Student: The target is a bacterial methylated-DNA--protein-cysteine methyltransferase: MTSSTLRVLTSPIGPIRIEVLDGRVRHVGIADGTEPATPTPAEHSGDAAVASVAVEQVQEYLDRRRTRFDLPLDLPGTPFQRSVWEVLQGIPYGETISYGELARRVGNPAAQRAVGGANRSNPIAIVVPCHRVIGADGGLGGYAFGVERKRWLLDLEQG

The starting design is an 84-residue minibinder: MTITVEFSAEDLREAARVFIDMGRGRGDVDRAIRRAFRRIARRHPRELSSLSEDDAARLLALLYLAYRRSGGRPRRARVAFRLR

A model of the two together, with the target as the first chain:
């Protein structure tokens, strides 16, 4: 059984969990409460190295020293989900788009509800910027880790 | 301490091979890292002769990222690397 490498870093919005498997980041989430996951040792130095680089880049982002991520990602999902997550990666730091615009960029303007679902199912939070998608009226909509964390990330990016 | 080294396209390709093969679930990753690092370090003996195994792996990961930024067509790249 292959096990992932887990790293946890402290942040103002809770512990951030970063998982690496086979040399790729496969999950980033924001843990709830005070009981973060315990870091796990890497099975080999390759995964440890990728995890270390990922932690460094996320820390730099939180410190406003990085606006773009450069990490090897594994985005397991349906073809539709992956197409949505690809569009998310193109939304610049400090900018937002609406769910309608996300649907248009995916190539299916009628699919607003479906892209919203895919957006919420993003396995690699922060790095794949699902928080940059908001309602056309400026409302935040949902966020897998709570609307207050979404607002915090958007505020961080405004400087 | 941060070192900055200019790596060749060959250096980037060698590092990338390790991580590409790792993603395919092939081989003994630690051995591959040691082998690739030894080859690269011979070309940069002043900067790289005594890196720890963890630092060597992190350096190779950074070279792989530079390879990816090139779209698989690497050229010379300056890489800043923090020793730990």
């Amino acid at each position: 059984m292959t096990s992932s490498t887990l790293r946890v870093l402290t942040s103002p919005i809770g512990p951030i969990r970063i998982e690496v498997l086979d040399g790729r980041v496969r999950h980033v989430g924001i843990a709830d409460g005070t009981e973060p996951a315990t870091p796990t040792p890497a099975e080999h130095s390759g995964d440890a190295a990728v995890a270390s680089v990922a932690v460094e880049q996320v820390q730099e982002y939180l410190d406003r020293r990085r606006t773009r991520f450069d990490l090897p990602l594994d985005l397991p999902g349906t073809p539709f989900q992956r197409s949505v997550w690809e569009v998310l990666q193109g939304i610049p730091y400090g900018e937002t788009i609406s769910y309608g615009e996300l649907a248009r960029r995916v190539g299916n303007p009628a699919a607003q509800r479906a892209v919203g679902g895919a957006n919420r199912s993003n396995p690699i939070a922060i790095v794949v910027p699902c928080h940059r998608v908001i309602g056309a009226d400026g409302g935040l909509g949902g966020y897998a880790f709570g609307v207050e964390r979404k607002r915090w990330l958007l505020d961080l990016e405004q400087g | 301490m941060t070192i900055t080294v200019e790596f060749s396209a060959e250096d980037l390709r060698e590092a990338a091979r390790v991580f590409i093969d790792m993603g395919r679930g092939r081989g003994d990753v630690d051995r591959a890292i040691r082998r690739a690092f030894r080859r690269i370090a011979r070309r940069h003996p002043r900067e790289l002769s005594s890196l720890s195994e963890d630092d060597a792996a992190r350096l190779l990961a950074l070279l792989y990222l530079a390879y990816r930024r090139s779209g698989g067509r690497p050229r010379r790249a300056r890489v800043a690397f923090r020793l730990r």

Where do they meet?

Tutor: Along the target's helical stretch from S45 to Q57, with neighbouring loops carrying D22, H44 and D70 to P72. All structures here, and all verdicts on binding, are computed rather than measured.

Student: The first round is G25R/V29S. The binder's loop residue G25 has no steady contact, and V29, in helix 2, rests against the target's H44. Does this damage binding?

Tutor: It doesn't; predicted binding improves, making this the running best. R25 forms a salt bridge with the target's D22. S29 only grazes H44, which gains a hydrogen bond from binder D30 and loses touch with binder M22. The charge pair plausibly helps, but neither swap is tested alone.

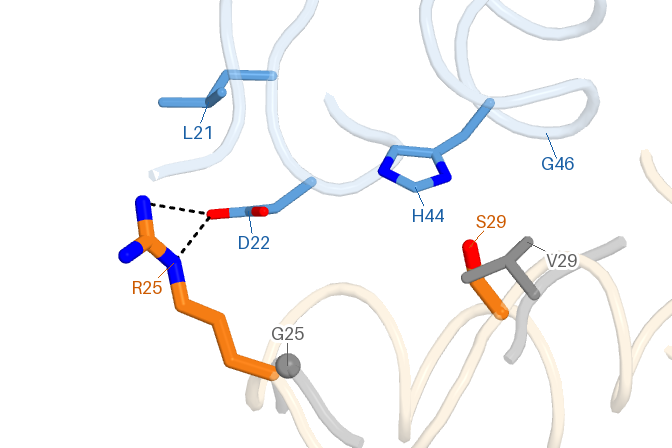
G25R/V29S near target D22 and H44, with old side chains gray, new ones orange and target residues blue. The close-ups each come from a single predicted structure, whose polar contacts are dashed; the description keeps to bonds found in a majority of the models.

Student: Binder D30 hydrogen-bonds to the target's H44 and S45, and Y64, in helix 3, lies against its P72. What's the effect of D30N/Y64H?

Tutor: Negative, and strongly so in the prediction. No reliable pose emerges. Removing the charge may weaken those hydrogen bonds, or the smaller, more polar ring may cover proline poorly.

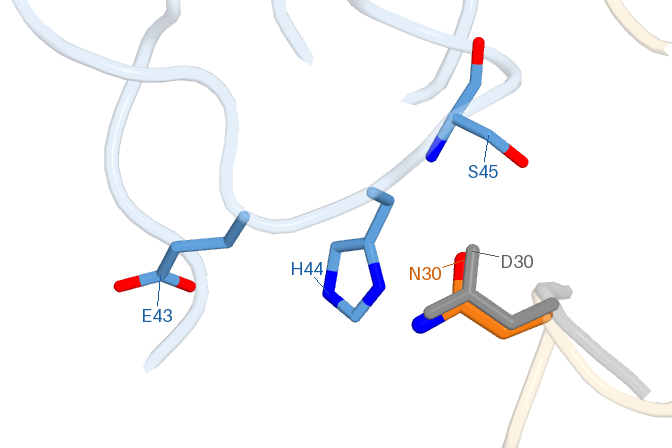
D30N laid onto the earlier pose, beside target E43, H44 and S45.

Student: Binder I33, in helix 2, touches target S45, while A61, in helix 3, brushes target A49. Tell me plainly whether I33L/A61Q helps or harms.

Tutor: It harms predicted binding badly, leaving no trustworthy pose. Glutamine may put a polar group against a nonpolar patch, though the reshaped side chain at 33 could also be responsible.

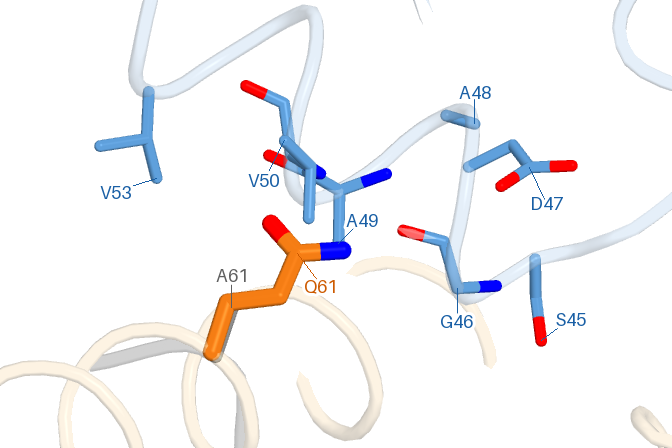
A61Q laid onto the earlier pose, near target A49, V50 and V53.

Student: Binder L65, in helix 3, contacts the target's D70, L71 and P72, and D30 holds H44 and S45. D30E/L65F: good idea or bad?

Tutor: Bad idea; modelled binding drops sharply. The pose shifts. F65 additionally reaches target V50 and V53, but E30 loses the hydrogen bonds and R25 its salt bridge. Either larger side chain might push the binder out of register.

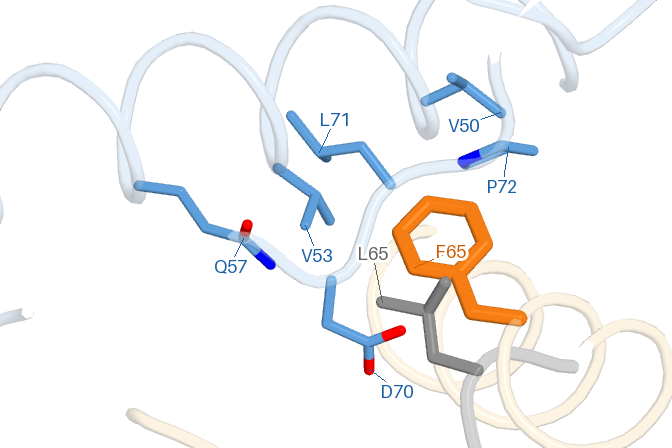
L65F among target V50, V53, D70, L71 and P72.

Student: Binder S29 only grazes target H44. What does S29N do to affinity?

Tutor: It lowers predicted affinity. N29 hydrogen-bonds to H44, but D30's bond to that histidine disappears, as does the R25 salt bridge. The new bond seems to come at the expense of more useful ones.

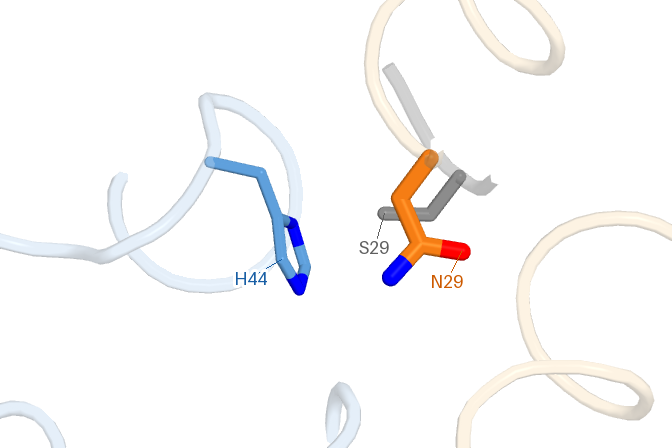
S29N beside target H44.

Student: Binder Y67, in helix 3, has no steady target contact. Is binding preserved with Y67W?

Tutor: Preserved and improved, by prediction, so this becomes the running best. W67 has no steady contact either, so the interface doesn't explain the gain.

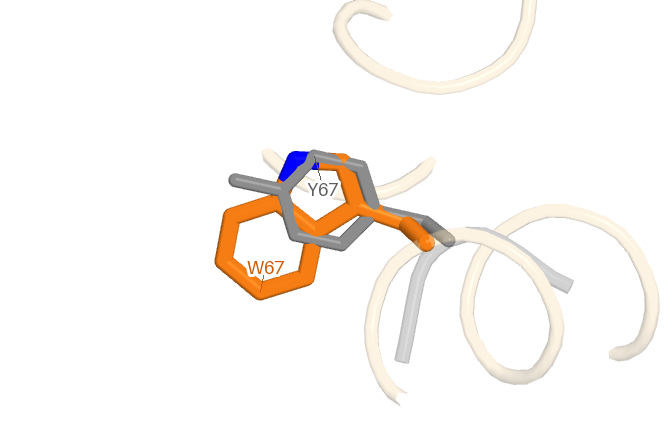
Y67W, with no target residue close enough to draw.

Student: Binder R68, in helix 3, hydrogen-bonds to the target's L71 backbone and leans on P72. The terminal R84 bonds to target S52 and pairs with E56. Does R68L/R84T damage binding?

Tutor: It does; computed binding suffers greatly. L68 still touches P72, but the backbone bond is gone and T84 makes no lasting contact. Losing these polar anchors probably matters, though this round can't separate them.

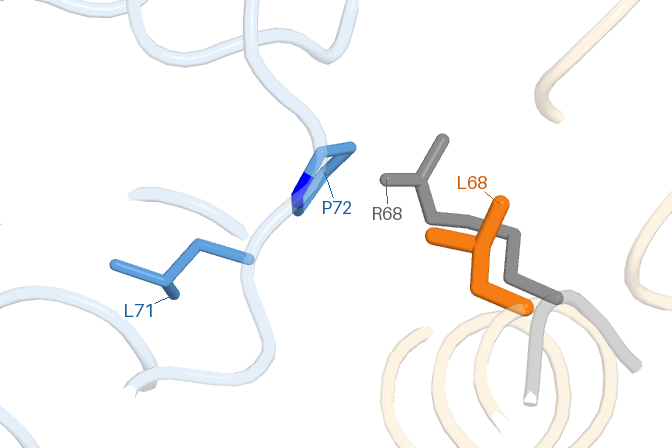
R68L beside target L71 and P72.

Student: The binder's G23, in helix 1, makes a backbone hydrogen bond to target R24. What's the effect of G23M?

Tutor: Strongly negative, in the model. M23 lies against the target's G23 and R24, but the hydrogen bond goes, and binder M22 and R25 stop nestling against D22. Glycine's lack of a side chain probably permits that close approach.

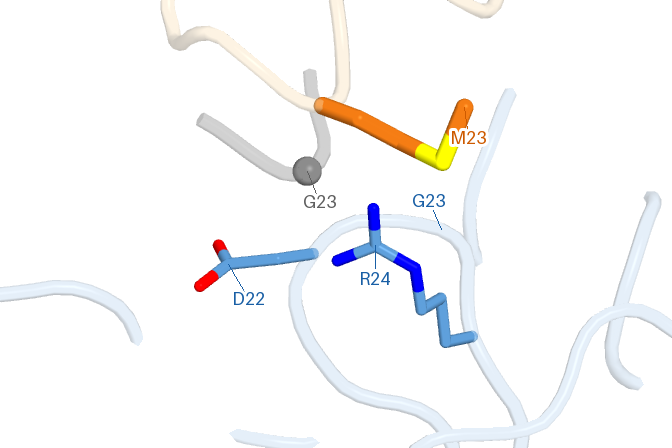
G23M by target D22, G23 and R24.

Student: Back to binder R68, on the target's L71 and P72. Does R68L alone help or harm?

Tutor: It harms predicted binding severely, with no dependable pose, even though R84 is intact. Leucine cannot donate a side-chain hydrogen bond, which suggests that the link to L71's backbone matters.

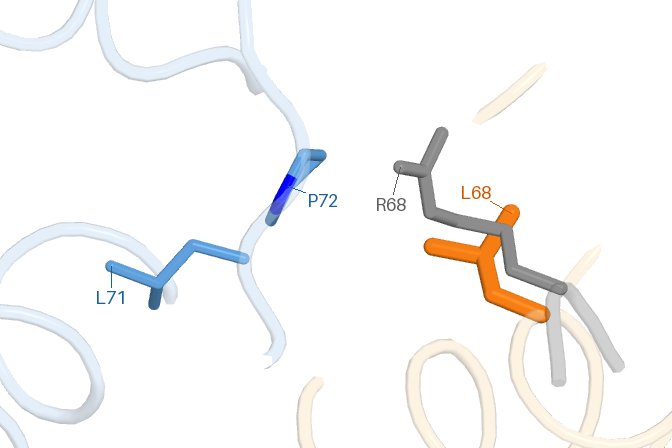
R68L with target L71 and P72.

Student: Binder F19, in helix 1, covers target G46 and V50. Is F19Q a good idea or a bad one?

Tutor: Bad; expected binding falls steeply, and no convincing pose is found. Glycine leaves a flat spot on the target's helix, which a ring likely covers better than a flexible amide does.

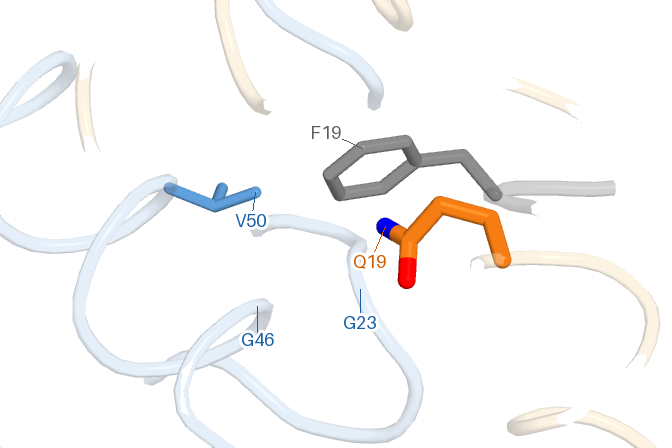
F19Q near target G23, G46 and V50.

Student: Binder L62, in helix 3, meets target V53, and R68 holds L71 and P72. What does L62F/R68W do to affinity?

Tutor: It lowers predicted affinity a great deal, and the pose is uncertain. Losing arginine again might suffice, so L62F can't be judged separately.

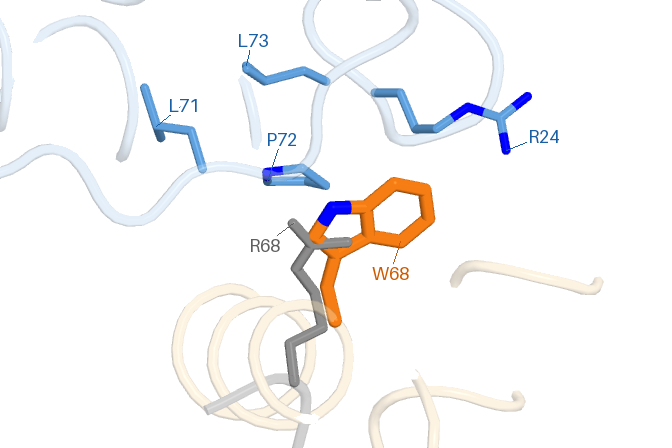
R68W near target R24, L71, P72 and L73.

Student: Binder L65 sits against the target's D70, L71 and P72. Is binding preserved with L65K?

Tutor: No, the prediction is much weaker, without a credible pose. Despite the acidic D70 nearby, lysine would probably bury its charge among nonpolar groups.

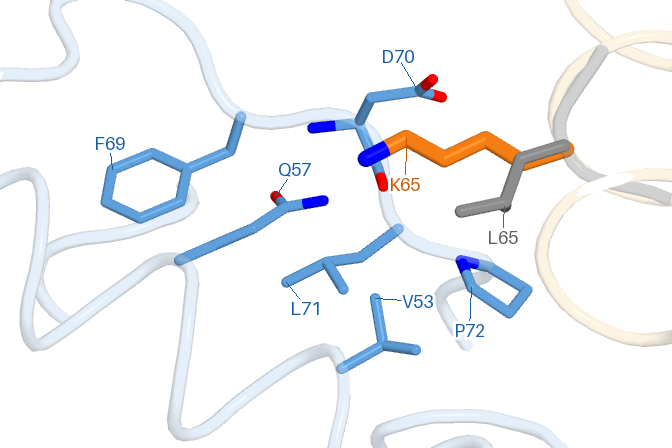
L65K laid onto the earlier pose, near target V53, D70, L71 and P72.

Student: Binder R58, in helix 3, lies across target A49 and S52. Does R58Q damage binding?

Tutor: It does; modelled binding suffers heavily. Q58 merely skims that helix, and binder L62 loses target V53. Arginine's reach, and perhaps its charge near target E56, may keep the helices together.

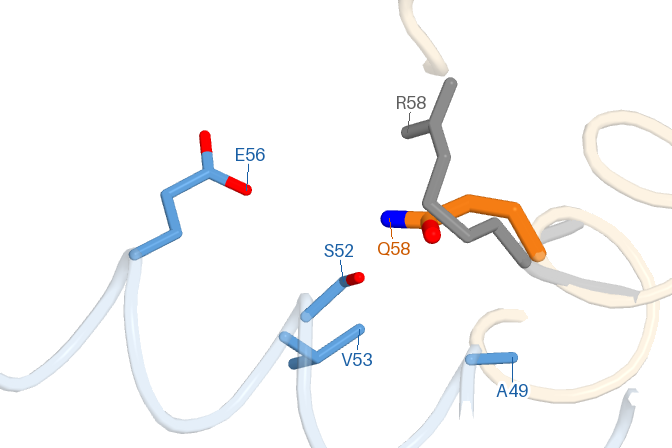
R58Q facing target A49, S52, V53 and E56.

Student: Binder A61 only brushes target A49. What's the effect of A61F?

Tutor: Positive, as predicted, giving a new running best. F61 settles against the target's A49, V50, V53 and P72, although binder L65 gives up L71. The ring apparently fills a nonpolar hollow that alanine leaves empty, which would also fit glutamine being unsuitable there.

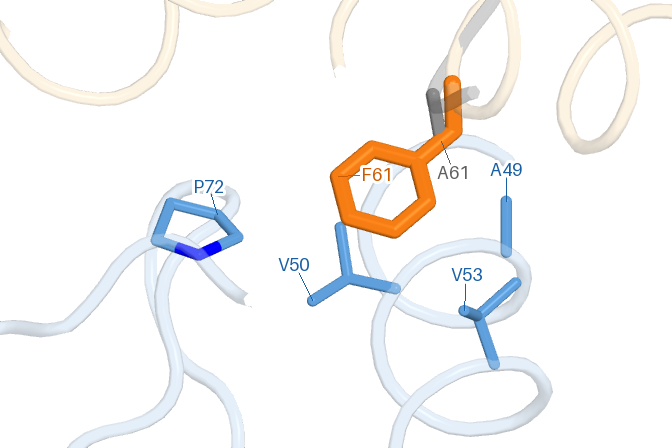
A61F among target A49, V50, V53 and P72.

Student: Binder I3, in the first strand, has no steady target contact. Does I3L help or harm?

Tutor: Neither, really; predicted binding is about the same, and I3 stays. L3 makes no steady contact either, as suits a conservative swap away from the interface.

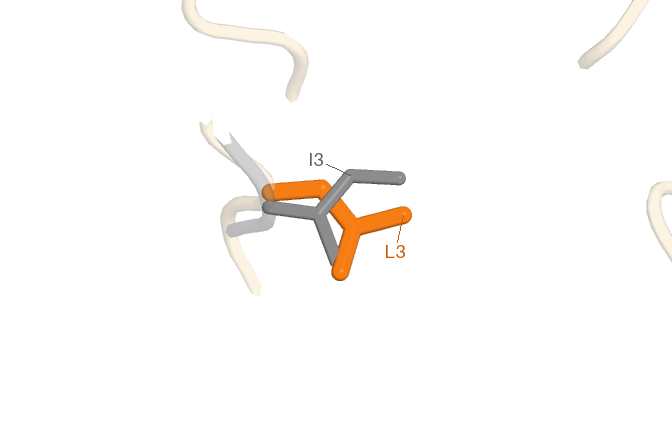
I3L, with no target residue near enough to draw.

Student: Which design is best overall?

Tutor: The one carrying G25R/V29S/A61F/Y67W, with a confidently modelled interface and far better predicted binding than the start: MTITVEFSAEDLREAARVFIDMGRRRGDSDRAIRRAFRRIARRHPRELSSLSEDDAARLLFLLYLAWRRSGGRPRRARVAFRLR

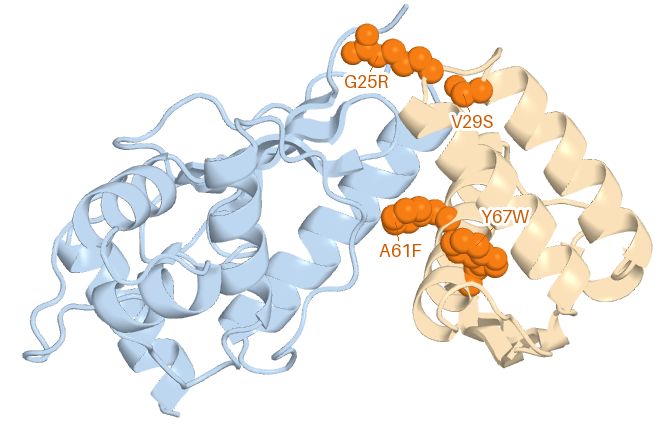
The final complex, target pale blue and binder pale orange, with side chains that differ from the start as orange spheres.

Student: So what does this target want?

Tutor: The predictions favor a nonpolar centre: binder F19 over target G46 and V50, F61 against A49, V50, V53 and P72, and leucine at 65. Around it, they favor binder arginines, with R58 along the target's helix and R68 reaching L71's backbone. They also keep R25 paired with target D22, R69 with D70, R84 with E56, and D30 bonded to H44 and S45, though none of these is tested alone. Tryptophan is preferred at binder 67, for unclear reasons.

They argue against polar or charged side chains at binder 19 and 65, bulk at 23, shortening the arginines at 58 or 68, and adding a hydrogen bond at 29 that displaces its neighbours' bonds.